# Design review: a minibinder for an ATP-dependent zinc protease

The target is the ATP-dependent zinc protease of Oceanospirillum sediminis.

Target sequence: MVASRQEPASKRPTEIEQNGLSRNYDRLILGSREWVWIDSIAQHLKARVDSGATTSSLSAFNQVLFERNGKKWVRFKLEEGGDALSVEAPLLRWAYVQQASSDKPDKRAVVELWIQVGGVREKAEFTLSDRRKMTYPVLLGREFFKDIALIDVGKSYIQGKQRPMTETDASDSSDTHISPSDPAASEAPEDTKDRKS

Starting binder sequence: MIKKTRTFSFYDSDNKEYDLVITLFEKDDGEYLLFEILNEDGKQKFKVLLNLYDPDVPEDFTIEFNGKRFPFDLKDVLDLFR

A model of the two together, with the target as the first chain:
């Protein structure tokens, strides 16, 4: 009788399907806050999704430059805890980042890390800075999401906790769809200092 | 003292106009690159000074200012003055 309306008419212009606008219809929807999986530490961190920032940033404590096979590397921790999130990555370059109260910039190491947000896995660049006093150890800037996502500023943690499957996870066949015991999406006004990238 | 300057105008993410000014100059203790960003009134808003004789001078770097990001390769910057 009634054929299923399983395919509602899409009013997409043909030009949109042939260019970056068709990517807009396929884009990830991010809230203003999301979970980010970082491969090198095998953990999720909370991230602010910030359309006002050009480059992503990652919290870094006790940064140490060293050499490995003639190349510069940086070792750092994401927090003070002794059992924690210690990372080593090649030093990609330096970034001189504007500071709101000074014409002297903040000099930051830049590293590349594999991350996952929702179903998207990307190699992303991060400037390293001490964010221990900020709510979010990760800030995702426009260079990360401009071509892969749209932002719903009224929502948080839309994508949940996604991560690549490992051999251990595969053997468990577990549901990795986890509702963490993190606080509700309601949150205090952002610290204005957290607006820089 | 030899001093060479290159100026590039740009708009920030709020459509305010600035000048990026790159100066190569020599002093008794070395050769320097100075990166400045000046507003419309010529007031300095950003400054980086690199000593080219410093063994730790970065070969690749970025400058980030008011939502704009400028990648630099030190060799390419020096080629502006050749």
């Amino acid at each position: 009788m009634v054929a299923s309306r399983q395919e509602p008419a899409s009013k997409r212009p043909t030009e949109i399907e042939q260019n970056g606008l068709s990517r807009n219809y396929d884009r990830l929807i991010l809230g203003s806050r999301e979970w980010v999986w970082i491969d090198s530490i095998a953990q999720h961190l909370k991230a602010r999704v910030d359309s006002g920032a050009t480059t992503s940033s990652l919290s870094a404590f006790n940064q140490v430059l060293f050499e490995r096979n003639g190349k510069k590397w940086v070792r750092f921790k994401l927090e003070e805890g002794g059992d924690a999130l210690s990372v080593e990555a090649p030093l990609l370059r330096w970034a001189y980042v504007q500071q709101a109260s000074s014409d002297k910039p903040d000099k930051r190491a830049v590293v590349e890390l594999w991350i996952q947000v929702g179903g998207v896995r990307e190699k992303a660049e991060f400037t390293l800075s001490d964010r221990r006093k900020m709510t979010y150890p990760v800030l995702l800037g426009r260079e990360f999401f401009k071509d892969i996502a749209l932002i719903d500023v009224g929502k948080s943690y839309i994508q949940g906790k996604q991560r690549p499957m490992t051999e251990t996870d595969a053997s468990d066949s577990s549901d990795t769809h986890i509702s963490p015991s993190d606080p509700a999406a309601s949150e205090a006004p952002e610290d204005t200092k957290d607006r820089k990238s | 003292m030899i001093k060479k300057t290159r100026t590039f105008s740009f708009y920030d993410s709020d459509n305010k106009e600035y000048d990026l000014v790159i100066t190569l100059f020599e002093k008794d203790d070395g050769e320097y690159l100075l990166f400045e960003i000046l507003n419309e009134d010529g007031k300095q808003k950003f400054k980086v000074l690199l000593n080219l004789y410093d063994p730790d001078v970065p070969e690749d770097f970025t400058i980030e200012f008011n939502g704009k990001r400028f990648p630099f390769d030190l060799k390419d910057v020096l080629d502006l003055f050749r």

Nothing here has been measured; all structures and effects on binding are computed predictions.

## The paired strand and its neighbors

The first candidate makes the binder substitutions D60→M and E64→H. Predicted binding goes down, so the starting design remains the current lead.

Both positions lie on the binder's fifth strand, which pairs through backbone hydrogen bonds with target W94, Y96 and Q98. M60 loses the backbone bond to W94. H64 keeps its backbone pairing and rests against target T55, A95 and V97, but lacks glutamate's hydrogen bond to T55. Removing the acid at 64 may be the cost, although neither substitution is tested alone.

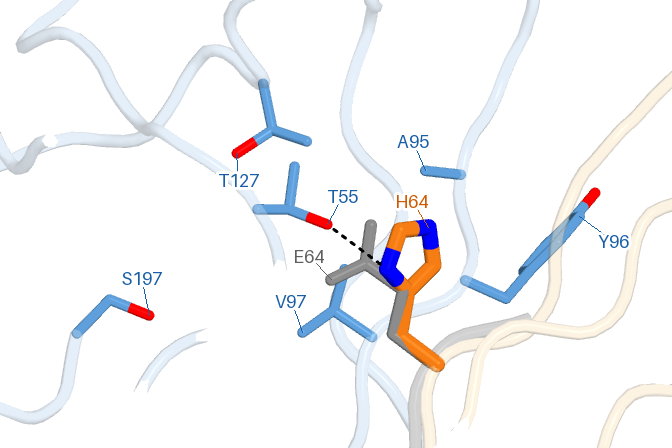
E64→H near target T55, A95, Y96 and V97, with the old side chain in gray, the new one in orange and target residues in blue. Here and below, any dashes link polar atoms that lie close in one sampled model; the text counts only contacts that most of the models share.

Looking at D56→E with F65→R, the predicted binding verdict is strongly unfavorable, and neither is kept.

Binder D56, in a loop, only grazes target K72, and E56 has no lasting contact. On the fifth strand, R65 lies against target Q98 as phenylalanine did. Elsewhere, hydrogen bonds disappear between binder K47 and target D103, and between binder N66 and target Q98. The aromatic ring may support this end of the interface better than a flexible, charged chain.

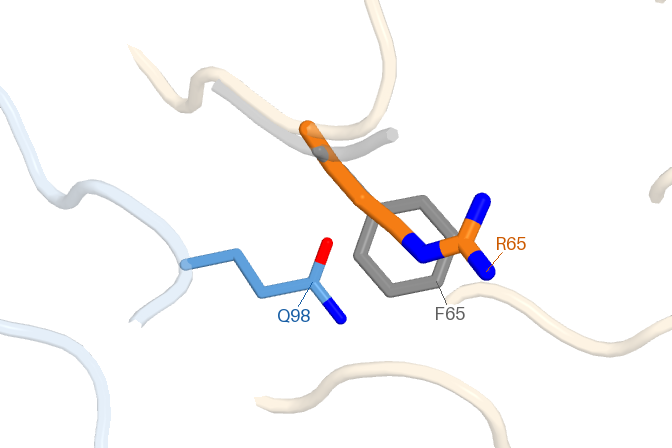
F65→R beside target Q98.

The short version for K47→E with L50→F: likely no change in predicted binding. The current lead stays.

On the binder's fourth strand, E47 retains the backbone bond to target D103 and adds a salt bridge to target K104. F50 reaches target Y96, which leucine only brushed. Meanwhile, binder P58 loses its packing against target W94, which may offset these gains.

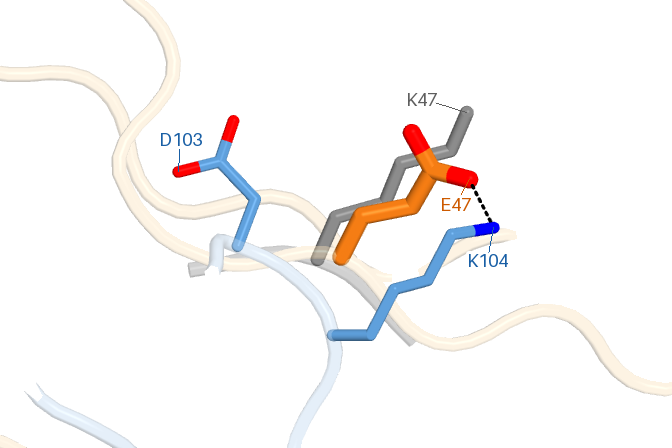
K47→E with target D103 and K104.

Against the target, the candidate carrying D60→E and E64→D is predicted to perform on par with the current lead, and it is not adopted.

Binder E60 gives up the backbone bond to target W94. The shorter D64 no longer bonds to target T55, but keeps its strand pairing and its contact with target V97. Neither lost bond therefore seems essential. Set beside the histidine candidate, this suggests that an acid at 64 matters more than that particular bond to T55.

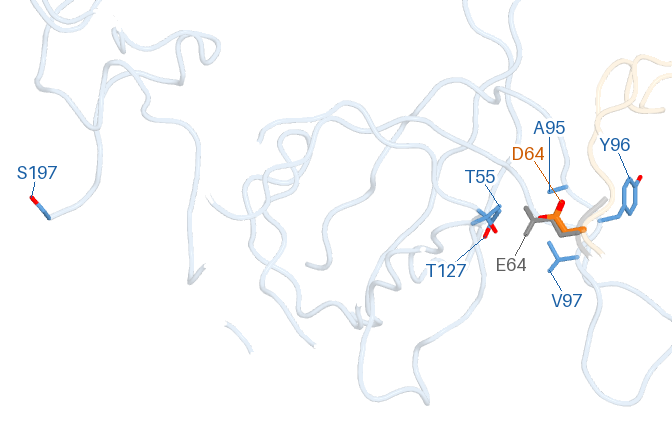
E64→D among target T55, A95, Y96 and V97.

## Around target W94 and Y96

F61→Q with E64→Q probably leaves the binder holding the target far less tightly, according to the prediction. Both are discarded.

In the current lead, binder F61 lies against the rings of target W94 and Y96, while E64 bonds to target T55. The candidate cannot be placed reliably on the target, so its contacts are unknown. The glutamines remove a hydrophobic ring and a negative charge together, and either loss could contribute.

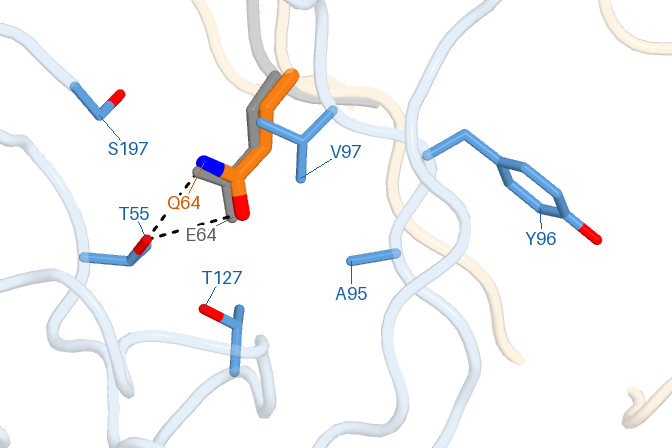
E64→Q with target T55, A95, Y96 and V97.

What happens to modelled binding with L50→F and F61→L is that it goes down, leaving the current lead in place.

Binder F50 again meets target Y96. L61 also touches Y96, but no longer reaches target W94. New packing of binder T62 against target A95, and binder R69 against target E143, does not make up the difference. Since L50→F also appears in a neutral candidate, the missing ring at 61 is the likelier cause.

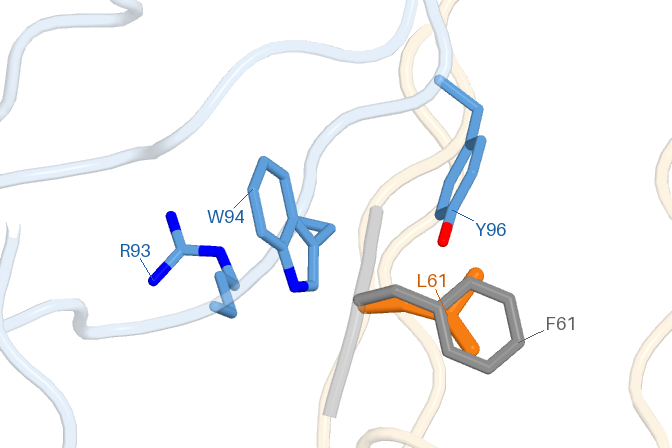
F61→L next to target R93, W94 and Y96.

For F61→Y with R69→W, the computed binding verdict is unfavorable, and the pair is dropped.

Binder Y61 preserves the contacts with target W94 and Y96. On the sixth strand, W69 lies against target T54 and E143, but cannot form arginine's salt bridge to target E125. That loss may outweigh any relief from moving a positive charge away from target R93. The added hydroxyl at 61 could also carry a cost.

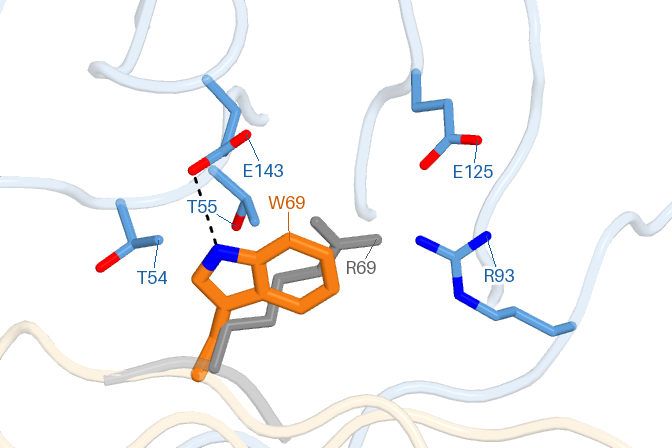
R69→W among target T54, R93, E125 and E143.

The short version for F46→S with F61→A: much worse binding is expected. Neither goes forward.

Binder F46, on the fourth strand, ordinarily covers target Y96, Q98 and P105, sharing Y96 with binder F61. No dependable bound arrangement emerges for this candidate. Serine and alanine are much smaller than the rings they replace, so the pair plausibly strips away much of the hydrophobic contact.

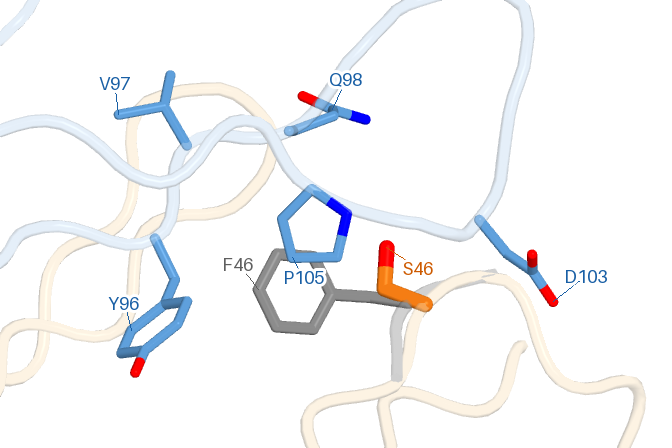
F46→S, overlaid on the earlier design's pose, with target Y96, Q98 and P105.

The candidate with F46→Y and K68→L is predicted to perform far worse against the target than the current lead, which stands.

Binder K68, on the sixth strand, has no persistent target contact, whereas F46 sits against target Y96, Q98 and P105. The candidate's placement is too uncertain for contacts to explain the result. A hydroxyl may fit poorly at 46, but an effect of leucine at 68 cannot be excluded.

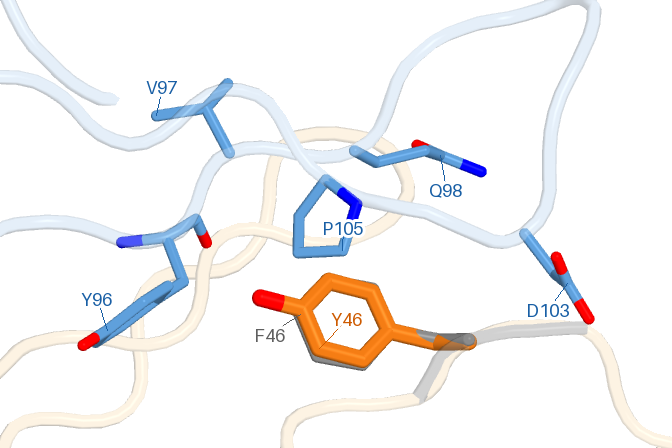
F46→Y, superimposed on the earlier design's pose, near target Y96, Q98 and P105.

## The strand pairing and its rim

D60→N with K68→E probably leaves the binder gripping the target more tightly, as modelled. This candidate becomes the current lead.

Binder N60 only skims target R93 and W94, without aspartate's backbone bond to W94. E68 makes a glancing contact with target T54, where lysine had no steady partner. These contacts do not explain the gain. A changed charge distribution at the rim might, but neither substitution can be credited alone.

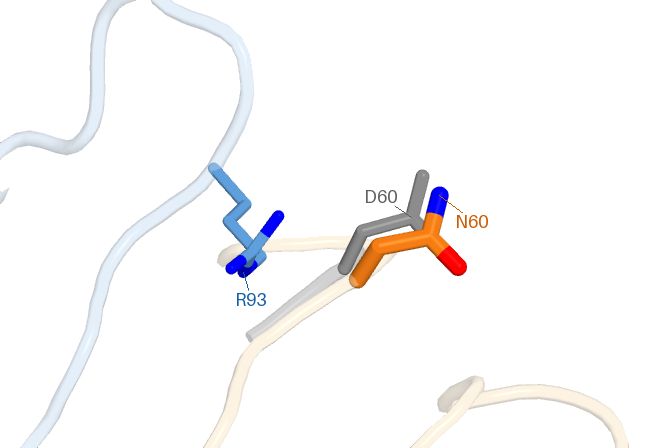
D60→N beside target R93.

With T62→M and E68→N, predicted binding goes down, so the current lead keeps T62 and E68.

Binder T62 pairs with the backbone of target W94 and Y96 and leans on target R93. M62 preserves all of this and adds contact with target A95, while N68 loses the faint touch on target T54. Threonine's β-branched shape suits a strand and may be worth more than extra packing; alternatively, the negative charge at 68 may matter.

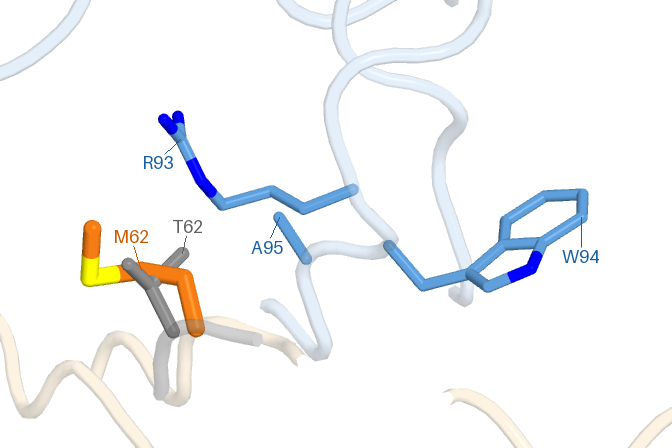
T62→M with target R93, W94 and A95.

Looking at D14→V with L50→Y, the verdict on predicted binding is strongly unfavorable, and both are set aside.

In the current lead, loop residue D14 has no regular target contact, and L50 only just reaches target Y96. The candidate yields no trustworthy complex, leaving the cause open. Tyrosine may put a hydroxyl somewhere unsuitable, or valine may disturb the binder's own loop.

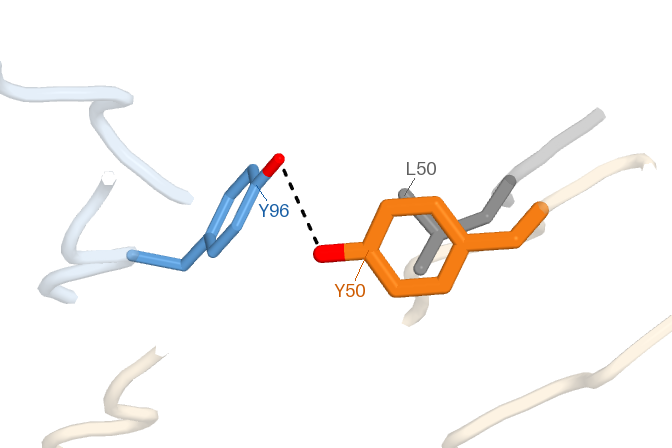
L50→Y beside target Y96.

The short version for K45→R with K47→N: likely better binding, by prediction. Both join N60 and E68 in the current lead.

On the binder's fourth strand, R45 brushes target D103 just as lysine did. N47 loses the backbone bond to D103 and lightly touches target P105. The contacts offer no clear reason for the improvement. Removing a positive charge near target K104 could help, although the earlier candidate containing K47→E is only neutral.

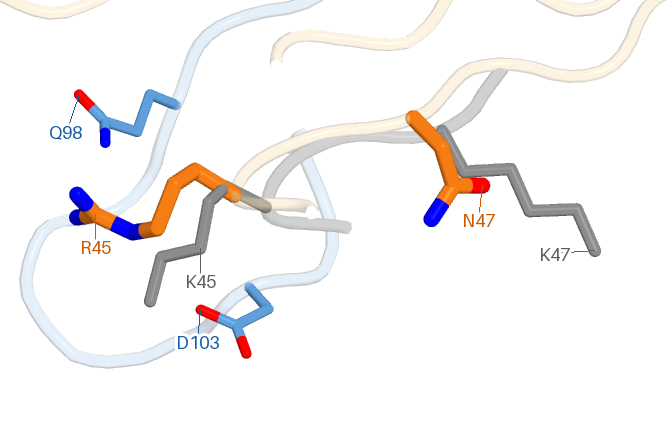
K47→N and K45→R with target Q98 and D103.

## The polar patch around target T55 and R93

Against the target, the E64→I and P71→K candidate is computed to perform far worse than the current lead, and it is not retained.

In the current lead, binder E64 hydrogen-bonds to target T54 and T55. Isoleucine keeps the backbone pairing and touches target T55 and V97, but its side chain cannot accept hydrogen bonds. On the sixth strand, P71 has no stable contact, whereas K71 brings a positive charge near target R93. Binder T62 also shifts its packing from R93 to target A95. Lost polar bonds and charge repulsion may both contribute.

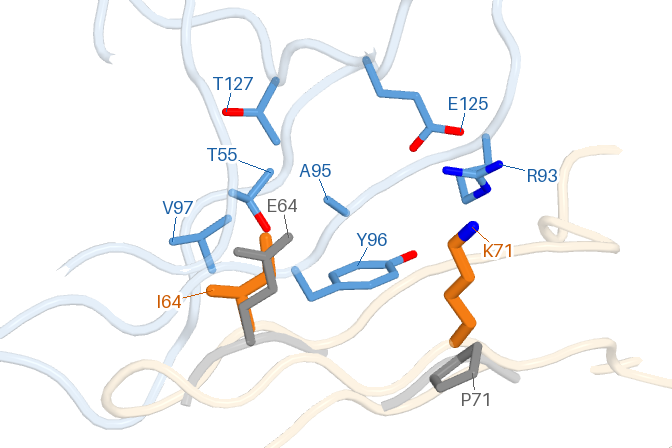
E64→I and P71→K among target T55, R93, V97 and E125.

What happens with R45→S and T62→S is that expected binding falls. The current lead is unchanged.

Binder S45 remains in marginal contact with target D103. S62 keeps the strand pairing and exchanges packing on target R93 for a hydrogen bond. Target Y96 gains contact with binder L50 but loses it with binder F46. Together with the methionine result, this is consistent with a preference for threonine at 62, though both comparisons include another substitution.

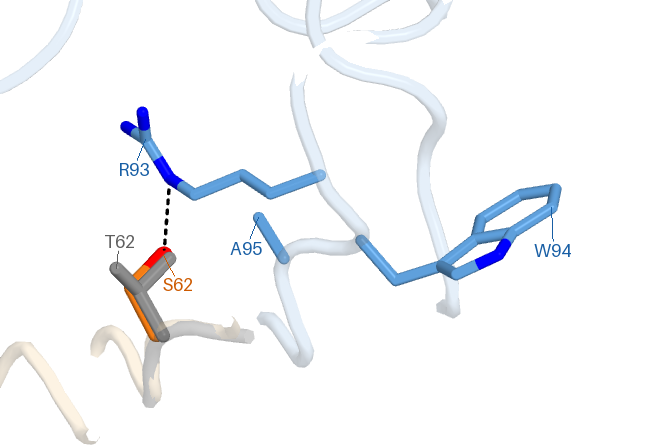
T62→S near target R93, W94 and A95.

For L50→F with R69→E, the modelled binding verdict is unfavorable, and neither is carried forward.

In the current lead, binder R69 forms salt bridges with target E125 and E143 and a hydrogen bond to target T55. E69 trades these for a salt bridge to target R93, while sitting near the like charge of E143. Binder F50 again meets target Y96, but binder F61 loses target W94. As with tryptophan at 69, the result suggests that arginine better suits this partly acidic patch.

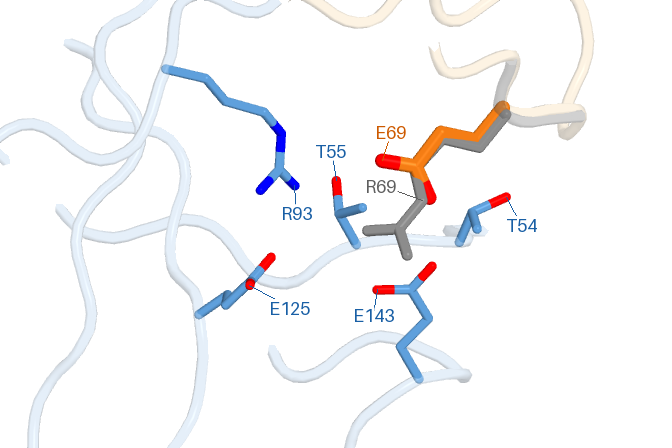
R69→E among target T55, R93, E125 and E143.

## The interface as a whole

The best design carries K45→R, K47→N, D60→N and K68→E. Its predicted binding is far better than that of the start, and its interface is modelled with confidence.

Final binder sequence: MIKKTRTFSFYDSDNKEYDLVITLFEKDDGEYLLFEILNEDGKQRFNVLLNLYDPDVPENFTIEFNGERFPFDLKDVLDLFR

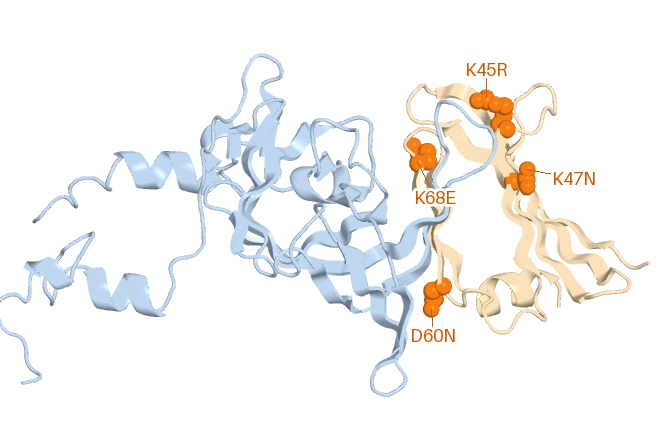
The whole final complex, with the target in pale blue, the binder in pale orange and side chains that differ from the start as orange spheres.

The predictions favor a binder strand that pairs with target W94, Y96 and Q98 through positions 62 and 64, with threonine at 62 and an acid at 64. Glutamate there reaches target T54 and T55, and aspartate appears tolerated. Hydrophobic side chains accompany the pairing: binder F46 and V48 cover target Y96 and P105, F61 spans target W94 and Y96, and P58 rests on W94.

Binder F65 and N66 engage target Q98, the backbone of binder G67 bonds to target R142, and arginine at 69 complements target E125 and E143. The predicted gains come from the lightly contacting rim, where binder R45 with N47, and N60 with E68, are favored as pairs.

Because every candidate combines substitutions, single-position preferences remain inferences. With that limit, the predictions argue against shrinking the binder's phenylalanines at 46, 61 and 65 or making them more polar, removing the acid at 64, replacing T62 or R69, and adding positive charge near target R93. A larger ring at binder position 50 brings no predicted gain in any combination tried.